Client: What surface does this nanobody cover on its target, the transcriptional regulator SlyA from Planctomycetia?

Target: MSNNSISNHSASSNIGVELLKHNFQSDAGYWVHVCAHRFELHMNALLADEGISYRQMQVLAWLAMEGDQSQADLSRCMGVEPPTVVSVIDRMERDGLIERKACPDDRRKRIISPTERALPVWERIIGCAKRINQRATKGLTKSEIATLRSLLERVHTNLEGD

Starting nanobody: QVQLQESGGGLVQAGGSLRLSCAASRSLFFVDSMNWYRQPPGMQRELVATIDGDGDTTYADSVKGRFTISRDRARNTVYLQMNSLKPEDTGVYYCNARLGFWPLGRIRNYWGQGTQVTVSS

Backbone model:
Amino acid sequence: MSNNSISNHSASSNIGVELLKHNFQSDAGYWVHVCAHRFELHMNALLADEGISYRQMQVLAWLAMEGDQSQADLSRCMGVEPPTVVSVIDRMERDGLIERKACPDDRRKRIISPTERALPVWERIIGCAKRINQRATKGLTKSEIATLRSLLERVHTNLEGD
Amino acid sequence: QVQLQESGGGLVQAGGSLRLSCAASRSLFFVDSMNWYRQPPGMQRELVATIDGDGDTTYADSVKGRFTISRDRARNTVYLQMNSLKPEDTGVYYCNARLGFWPLGRIRNYWGQGTQVTVSS
């Protein structure tokens, strides 16, 4: 361990040195972050193999989660600029995956909804997510998986809210 | 926008049964779980029963063997069959839909307005 030296502080200098030499791999949060990154890498690779763009997956997922939404809502959910959302939506509409409708209350506002043709695409997306999870939990028992899920849900709950 | 509406609550004598229903305003996708919670008088809301996307169920210890959660995907409805009811089962029962798709890193919780269950001794 090359990083060392804590200040010259006191009779508690051994305590300070240990704080400066923190072993991040002992933190549960370290493994949460590393695993999440690996999940994302595998998802992106599987989506590419299925001919599904990451942005298409996001649009379909947010429509499923929130229901029909405006383009502005999708931009906010996806964390991308409006022109980027318009480009993705234009392509998905051209491919028949979504449709645009005028909002009854504001004709300048467009409401986005999925079509029936989106279902097979969505099934492939779900399949990708399931395959990654199966790979990630290979060799774990049902009891181990249940415990892992329970523990991670508790961690998530501790971090909810302010 | 998902709206959940509970029904089937009411007044019942101890030892009786009730069946609660929770109808969703639209088809739900990415259902991580459908849940029933209850809030006893003057207490915090507590989880009673869960049915996950694979159909696996779990129950609070206080209701195991007496309550059964089930789901009718075609009707977008979740049920809670409550048998052998006790006065301590009294409270407001809330339906909850937990939707999640891990590549988005977000969980959405939708709640109904609740239905009152009162069990008289």

Consultant: It covers a mostly helical, hydrophobic patch including the target's Phe39, Met43, Met57, Trp62, Met65 and Trp122, with Glu66 at the edge. The binder uses mainly its CDR1 and CDR3 loops, and numbering is sequential along each chain. Structures and outcomes all come from computer prediction, with nothing measured in a lab.

Client: What happens with the binder's Phe29 to Pro, Gly100 to Pro, Leu104 to Tyr and Ile107 to Met?

Consultant: That candidate comes out far behind the start in the prediction. The model cannot place it reliably, so contacts explain little. Two prolines might distort the loops, but no mutation can be singled out.

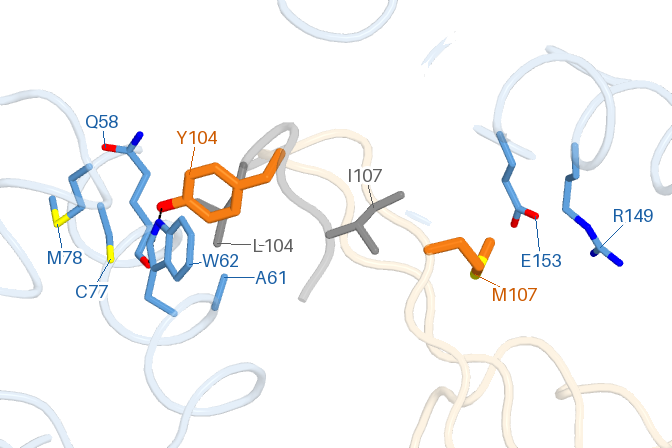
Leu104 to Tyr and Ile107 to Met near the target's Gln58, Ala61 and Trp62, with old side chains gray, new ones orange and target residues blue. Only one of the repeated predictions is pictured each time, with dashes for its possible hydrogen bonds; the text goes by what most predictions agree on, which may be fewer bonds.

Client: And Phe30 to Tyr, Pro103 to Asp, Arg106 to Val and Tyr110 to His?

Consultant: They fall behind the start. Tyr30 loses the target's Ala61, Ala64 and Met65, and His110 loses the hydrogen bond to its Glu66. Asp103 trades two methionines for a hydrogen bond to the target's Tyr54. New salt bridges elsewhere apparently cannot compensate.

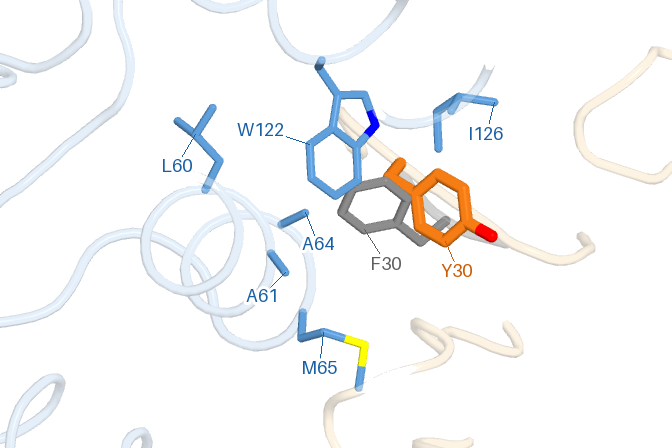
Phe30 to Tyr near the target's Ala64, Met65 and Trp122.

Client: What about Phe29 to Leu, Phe30 to Leu, Trp102 to Pro and Pro103 to Phe?

Consultant: This candidate comes out ahead and becomes the best design so far. In CDR1, both leucines still touch the target's Ala64. In CDR3, Pro102 gives up the tryptophan's packing, while Phe103 lies against the target's Phe39, Glu40, Met43, Tyr54 and Met57, with a backbone hydrogen bond to Gln58. The ring may suit this greasy pocket better from 103, though the four mutations share the credit.

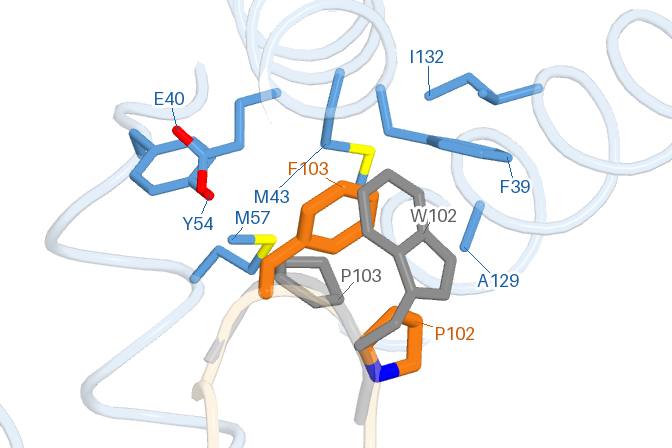
Pro103 to Phe and Trp102 to Pro near the target's Phe39, Met43 and Met57.

Client: Building on that, Leu104 to Ala?

Consultant: It lands far behind. Leucine rests on the target's Gln58, Ala61 and Trp62, whereas alanine touches Trp62 and Met65. A lone methyl group probably leaves this space underfilled.

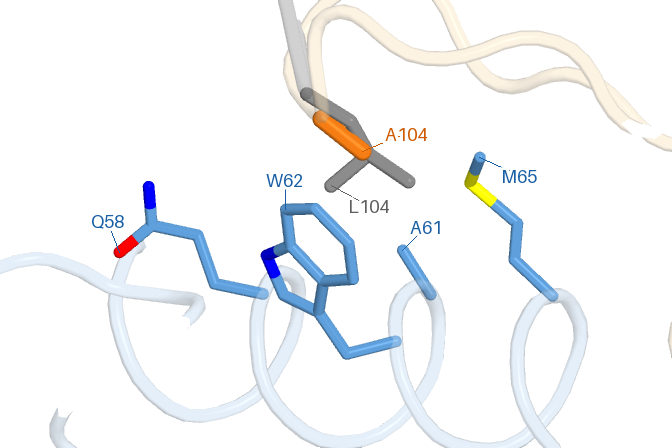
Leu104 to Ala beside the target's Gln58, Ala61 and Trp62.

Client: Thr58 to Ser, in the binder's CDR2?

Consultant: The prediction is about level, so threonine stays. Neither side chain keeps up any contact with the target.

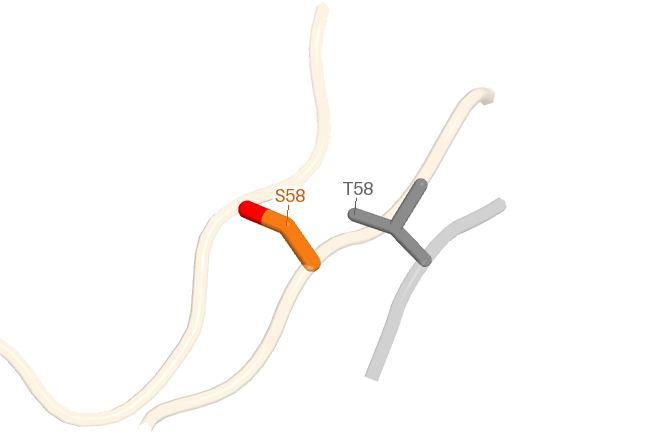
Thr58 to Ser, with no target residue close enough to draw.

Client: Leu29 to Phe, Pro102 to Arg, Phe103 to Gly and Leu104 to Asp?

Consultant: Together they come out far behind the best design so far, with no dependable placement. Removing a ring and bringing charges to a hydrophobic patch are both plausible causes.

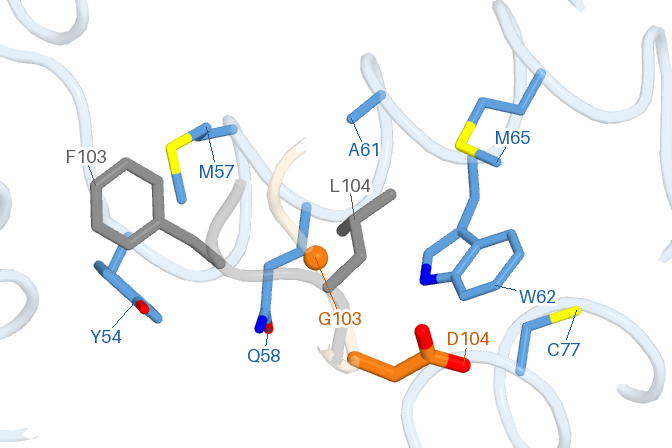
Phe103 to Gly and Leu104 to Asp, laid onto the earlier design's pose near the target's Met57 and Trp62.

Client: Leu30 to Pro, Pro102 to Glu, Arg108 to Tyr and Tyr110 to Ile?

Consultant: These also trail by a wide margin, and the docking is uncertain. They remove both side chains that make polar bonds with the target's Glu66, plus a leucine on its Trp122, but the blame cannot be divided.

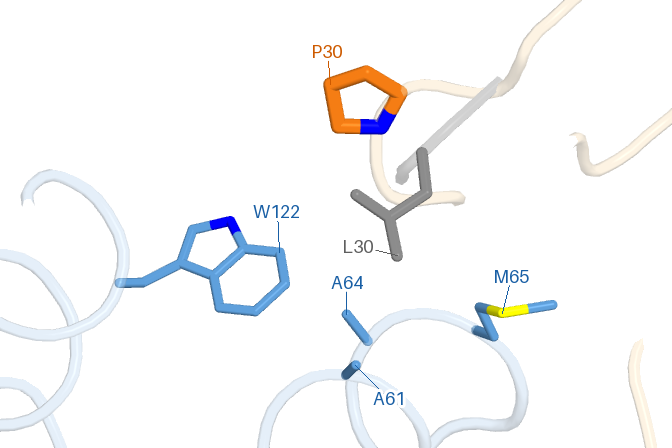
Leu30 to Pro, laid onto the earlier design's pose near the target's Ala64, Met65 and Trp122.

Client: Phe103 to Val alone?

Consultant: Valine puts the design far behind, and the model settles on no clear arrangement. It is hydrophobic, but presumably too short to span the pocket as the ring does.

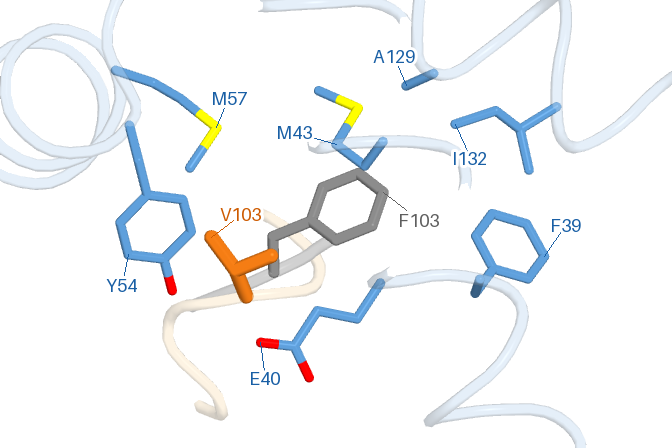
Phe103 to Val near the target's Phe39, Met43 and Met57.

Client: Arg106 to Met?

Consultant: Methionine comes out ahead in the prediction and is carried forward. Both residues lie on the target's Trp62, and an uncharged chain may sit more comfortably there. The binder's Arg98 also gains a salt bridge to the target's Glu160, so the benefit could be partly indirect.

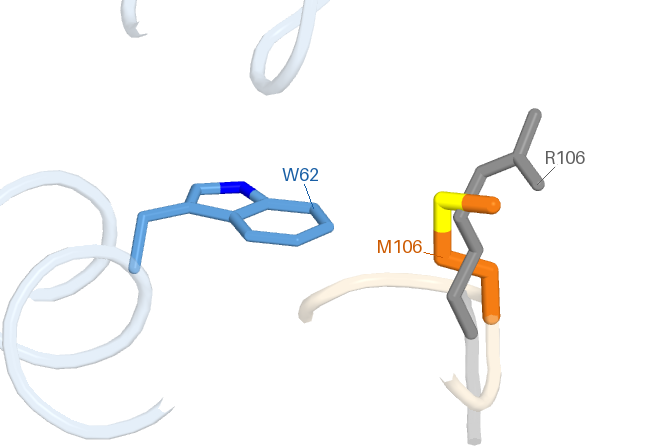
Arg106 to Met beside the target's Trp62.

Client: With Met106 in place, Phe103 to Pro?

Consultant: That falls behind. Proline keeps the target's Met43 and Met57 but misses Phe39, and the binder's Leu104 slides off the target's Ala61 and Trp62. The smaller residue seems to reseat the loop.

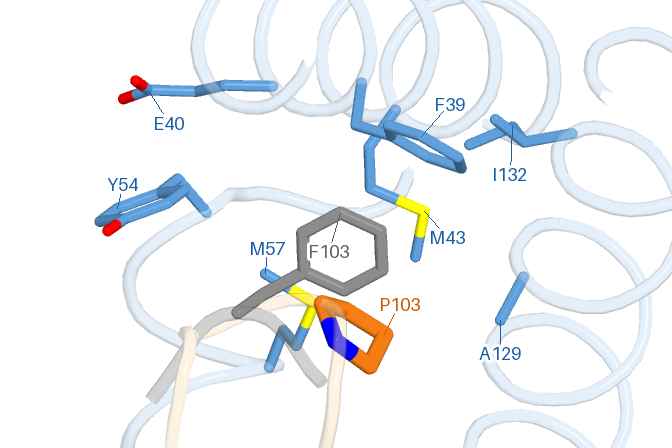
Phe103 to Pro near the target's Phe39, Met43 and Met57.

Client: Arg108 to Phe?

Consultant: The candidate drops far behind. Phenylalanine still packs against the target's Trp62 and Met65 but cannot form arginine's salt bridge with Glu66, which suggests the charge matters. The binder's Leu29 and Leu30 lose contacts too.

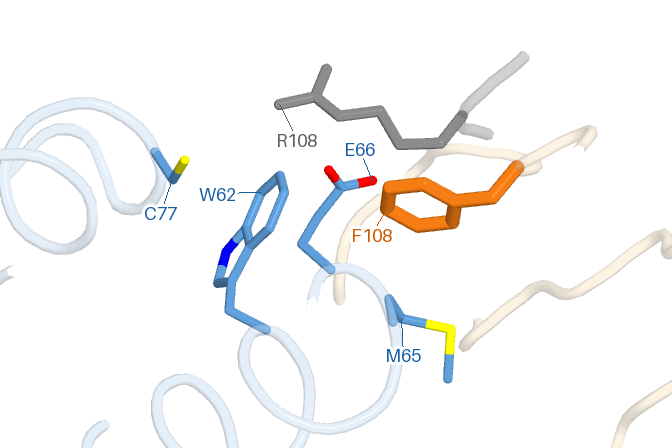
Arg108 to Phe near the target's Trp62, Met65 and Glu66.

Client: Phe103 to Gly by itself?

Consultant: It comes out far behind. Where the ring covers the target's Phe39, Met43 and Met57, glycine only grazes Tyr54 and Met57. It likely empties the pocket and loosens the loop.

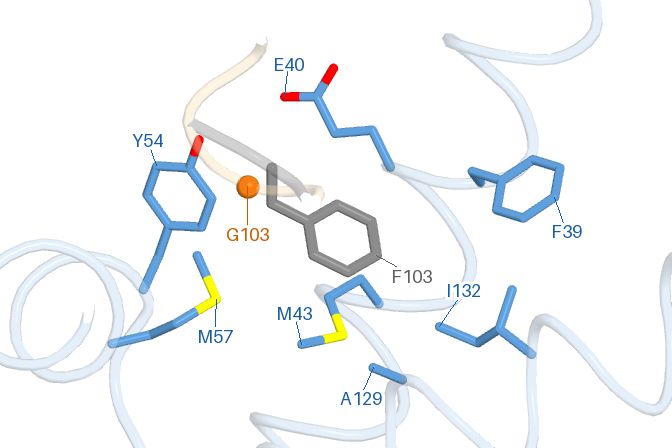
Phe103 to Gly near the target's Phe39, Tyr54 and Met57.

Client: Leu29 to Val, Leu30 to Ile, Asp52 to Tyr and Leu104 to Phe?

Consultant: The prediction puts these well behind, by a large margin. Both new CDR1 residues lose touch with the target, and Phe104 leaves its Ala61 and Trp62 for Tyr54 and Met57. Tyr52 in CDR2 gains a hydrogen bond to the target's Glu153, apparently not enough to offset the losses.

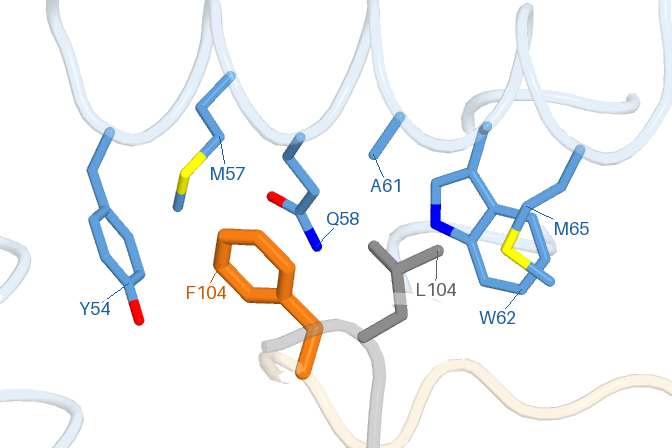
Leu104 to Phe near the target's Tyr54, Met57 and Trp62.

Client: Leu104 to Val?

Consultant: Valine is behind, though by less than alanine in the earlier design. It keeps the target's Gln58 and Trp62 but loses Ala61, consistent with this spot needing leucine's reach.

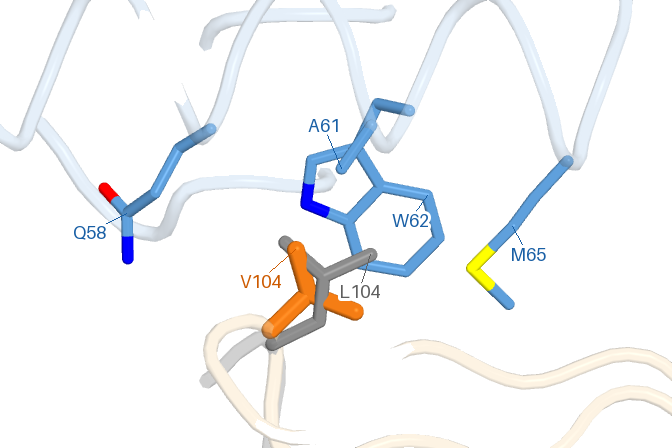
Leu104 to Val beside the target's Gln58, Ala61 and Trp62.

Client: Asp56 to Glu, Pro102 to Trp, Phe103 to Gly and Met106 to Pro?

Consultant: This set ends up far behind. Trp102 reaches the target's Phe39 and Met43, but Gly103 hardly makes contact and Pro106 leaves the target's Trp62. Glu56 stays clear of the interface. In this combination, a ring at 102 does not replace the one at 103.

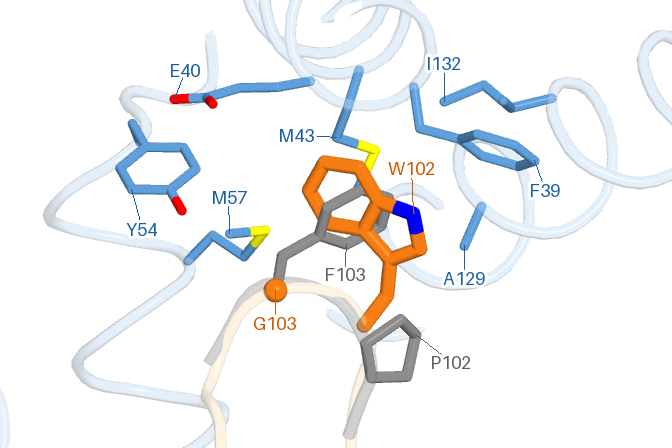
Phe103 to Gly and Pro102 to Trp near the target's Phe39, Met43 and Tyr54.

Client: Met34 to Leu, in CDR1?

Consultant: Leucine comes out ahead, giving a new best design so far. Neither residue holds a contact with the target, so the cause is unclear. The binder's Phe103 now also reaches the target's Ala129, perhaps through a shift in how the loops are supported.

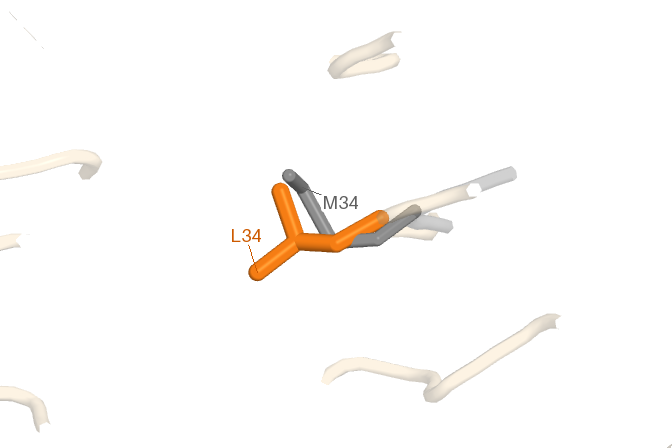
Met34 to Leu, with no target residue close enough to draw.

Client: And Thr58 to Ser on this design?

Consultant: It is essentially a tie, and threonine remains. The position is still off the interface, although the binder's Phe103 loses its contact with the target's Ala129.

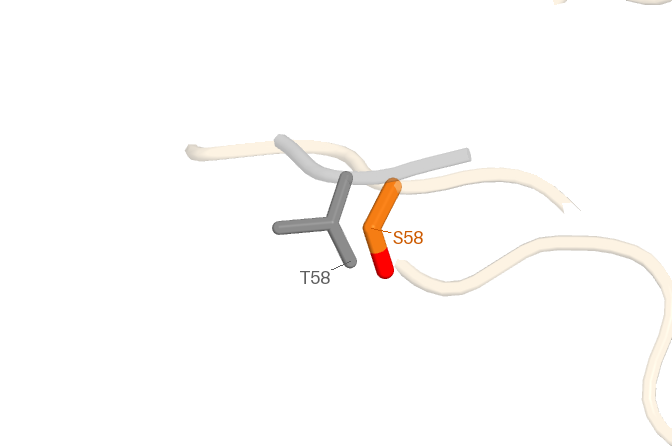
Thr58 to Ser, with no target residue near enough to show.

Client: Which design is best overall?

Consultant: The one carrying Leu29, Leu30, Leu34, Pro102, Phe103 and Met106. It comes out far ahead of the start in the prediction, though the modelled interface is only moderately certain.

Final nanobody: QVQLQESGGGLVQAGGSLRLSCAASRSLLLVDSLNWYRQPPGMQRELVATIDGDGDTTYADSVKGRFTISRDRARNTVYLQMNSLKPEDTGVYYCNARLGFPFLGMIRNYWGQGTQVTVSS

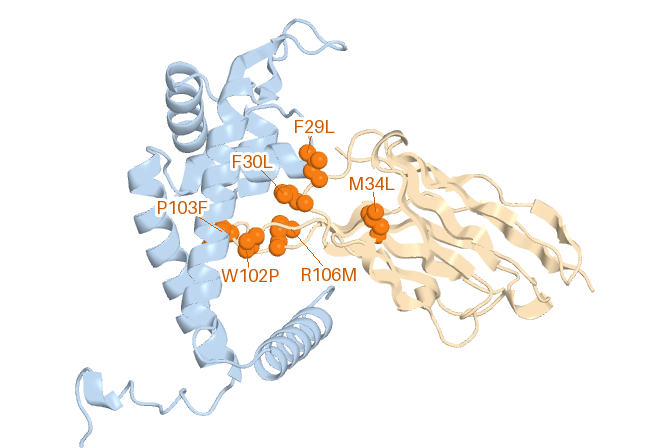
The whole final complex, with the target pale blue, the binder pale orange and side chains that differ from the start as orange spheres.

Client: So what does this target want from a binder?

Consultant: The predictions favor a hydrophobic CDR3: phenylalanine at 103 against the target's Phe39, Met43 and Met57, leucine at 104 on its Gln58, Ala61 and Trp62, and methionine over arginine at 106. At the edge, they favor arginine at 108, paired with the target's Glu66. Leucine at 34 helps without direct contact.

The binder's Leu29, Leu30 and Tyr110 also make contacts but change only in groups, and its Phe101 is never varied, so their ideal side chains are less certain. The predictions argue against shrinking 103 or 104, and against trading the charge at 108 for a hydrophobic ring.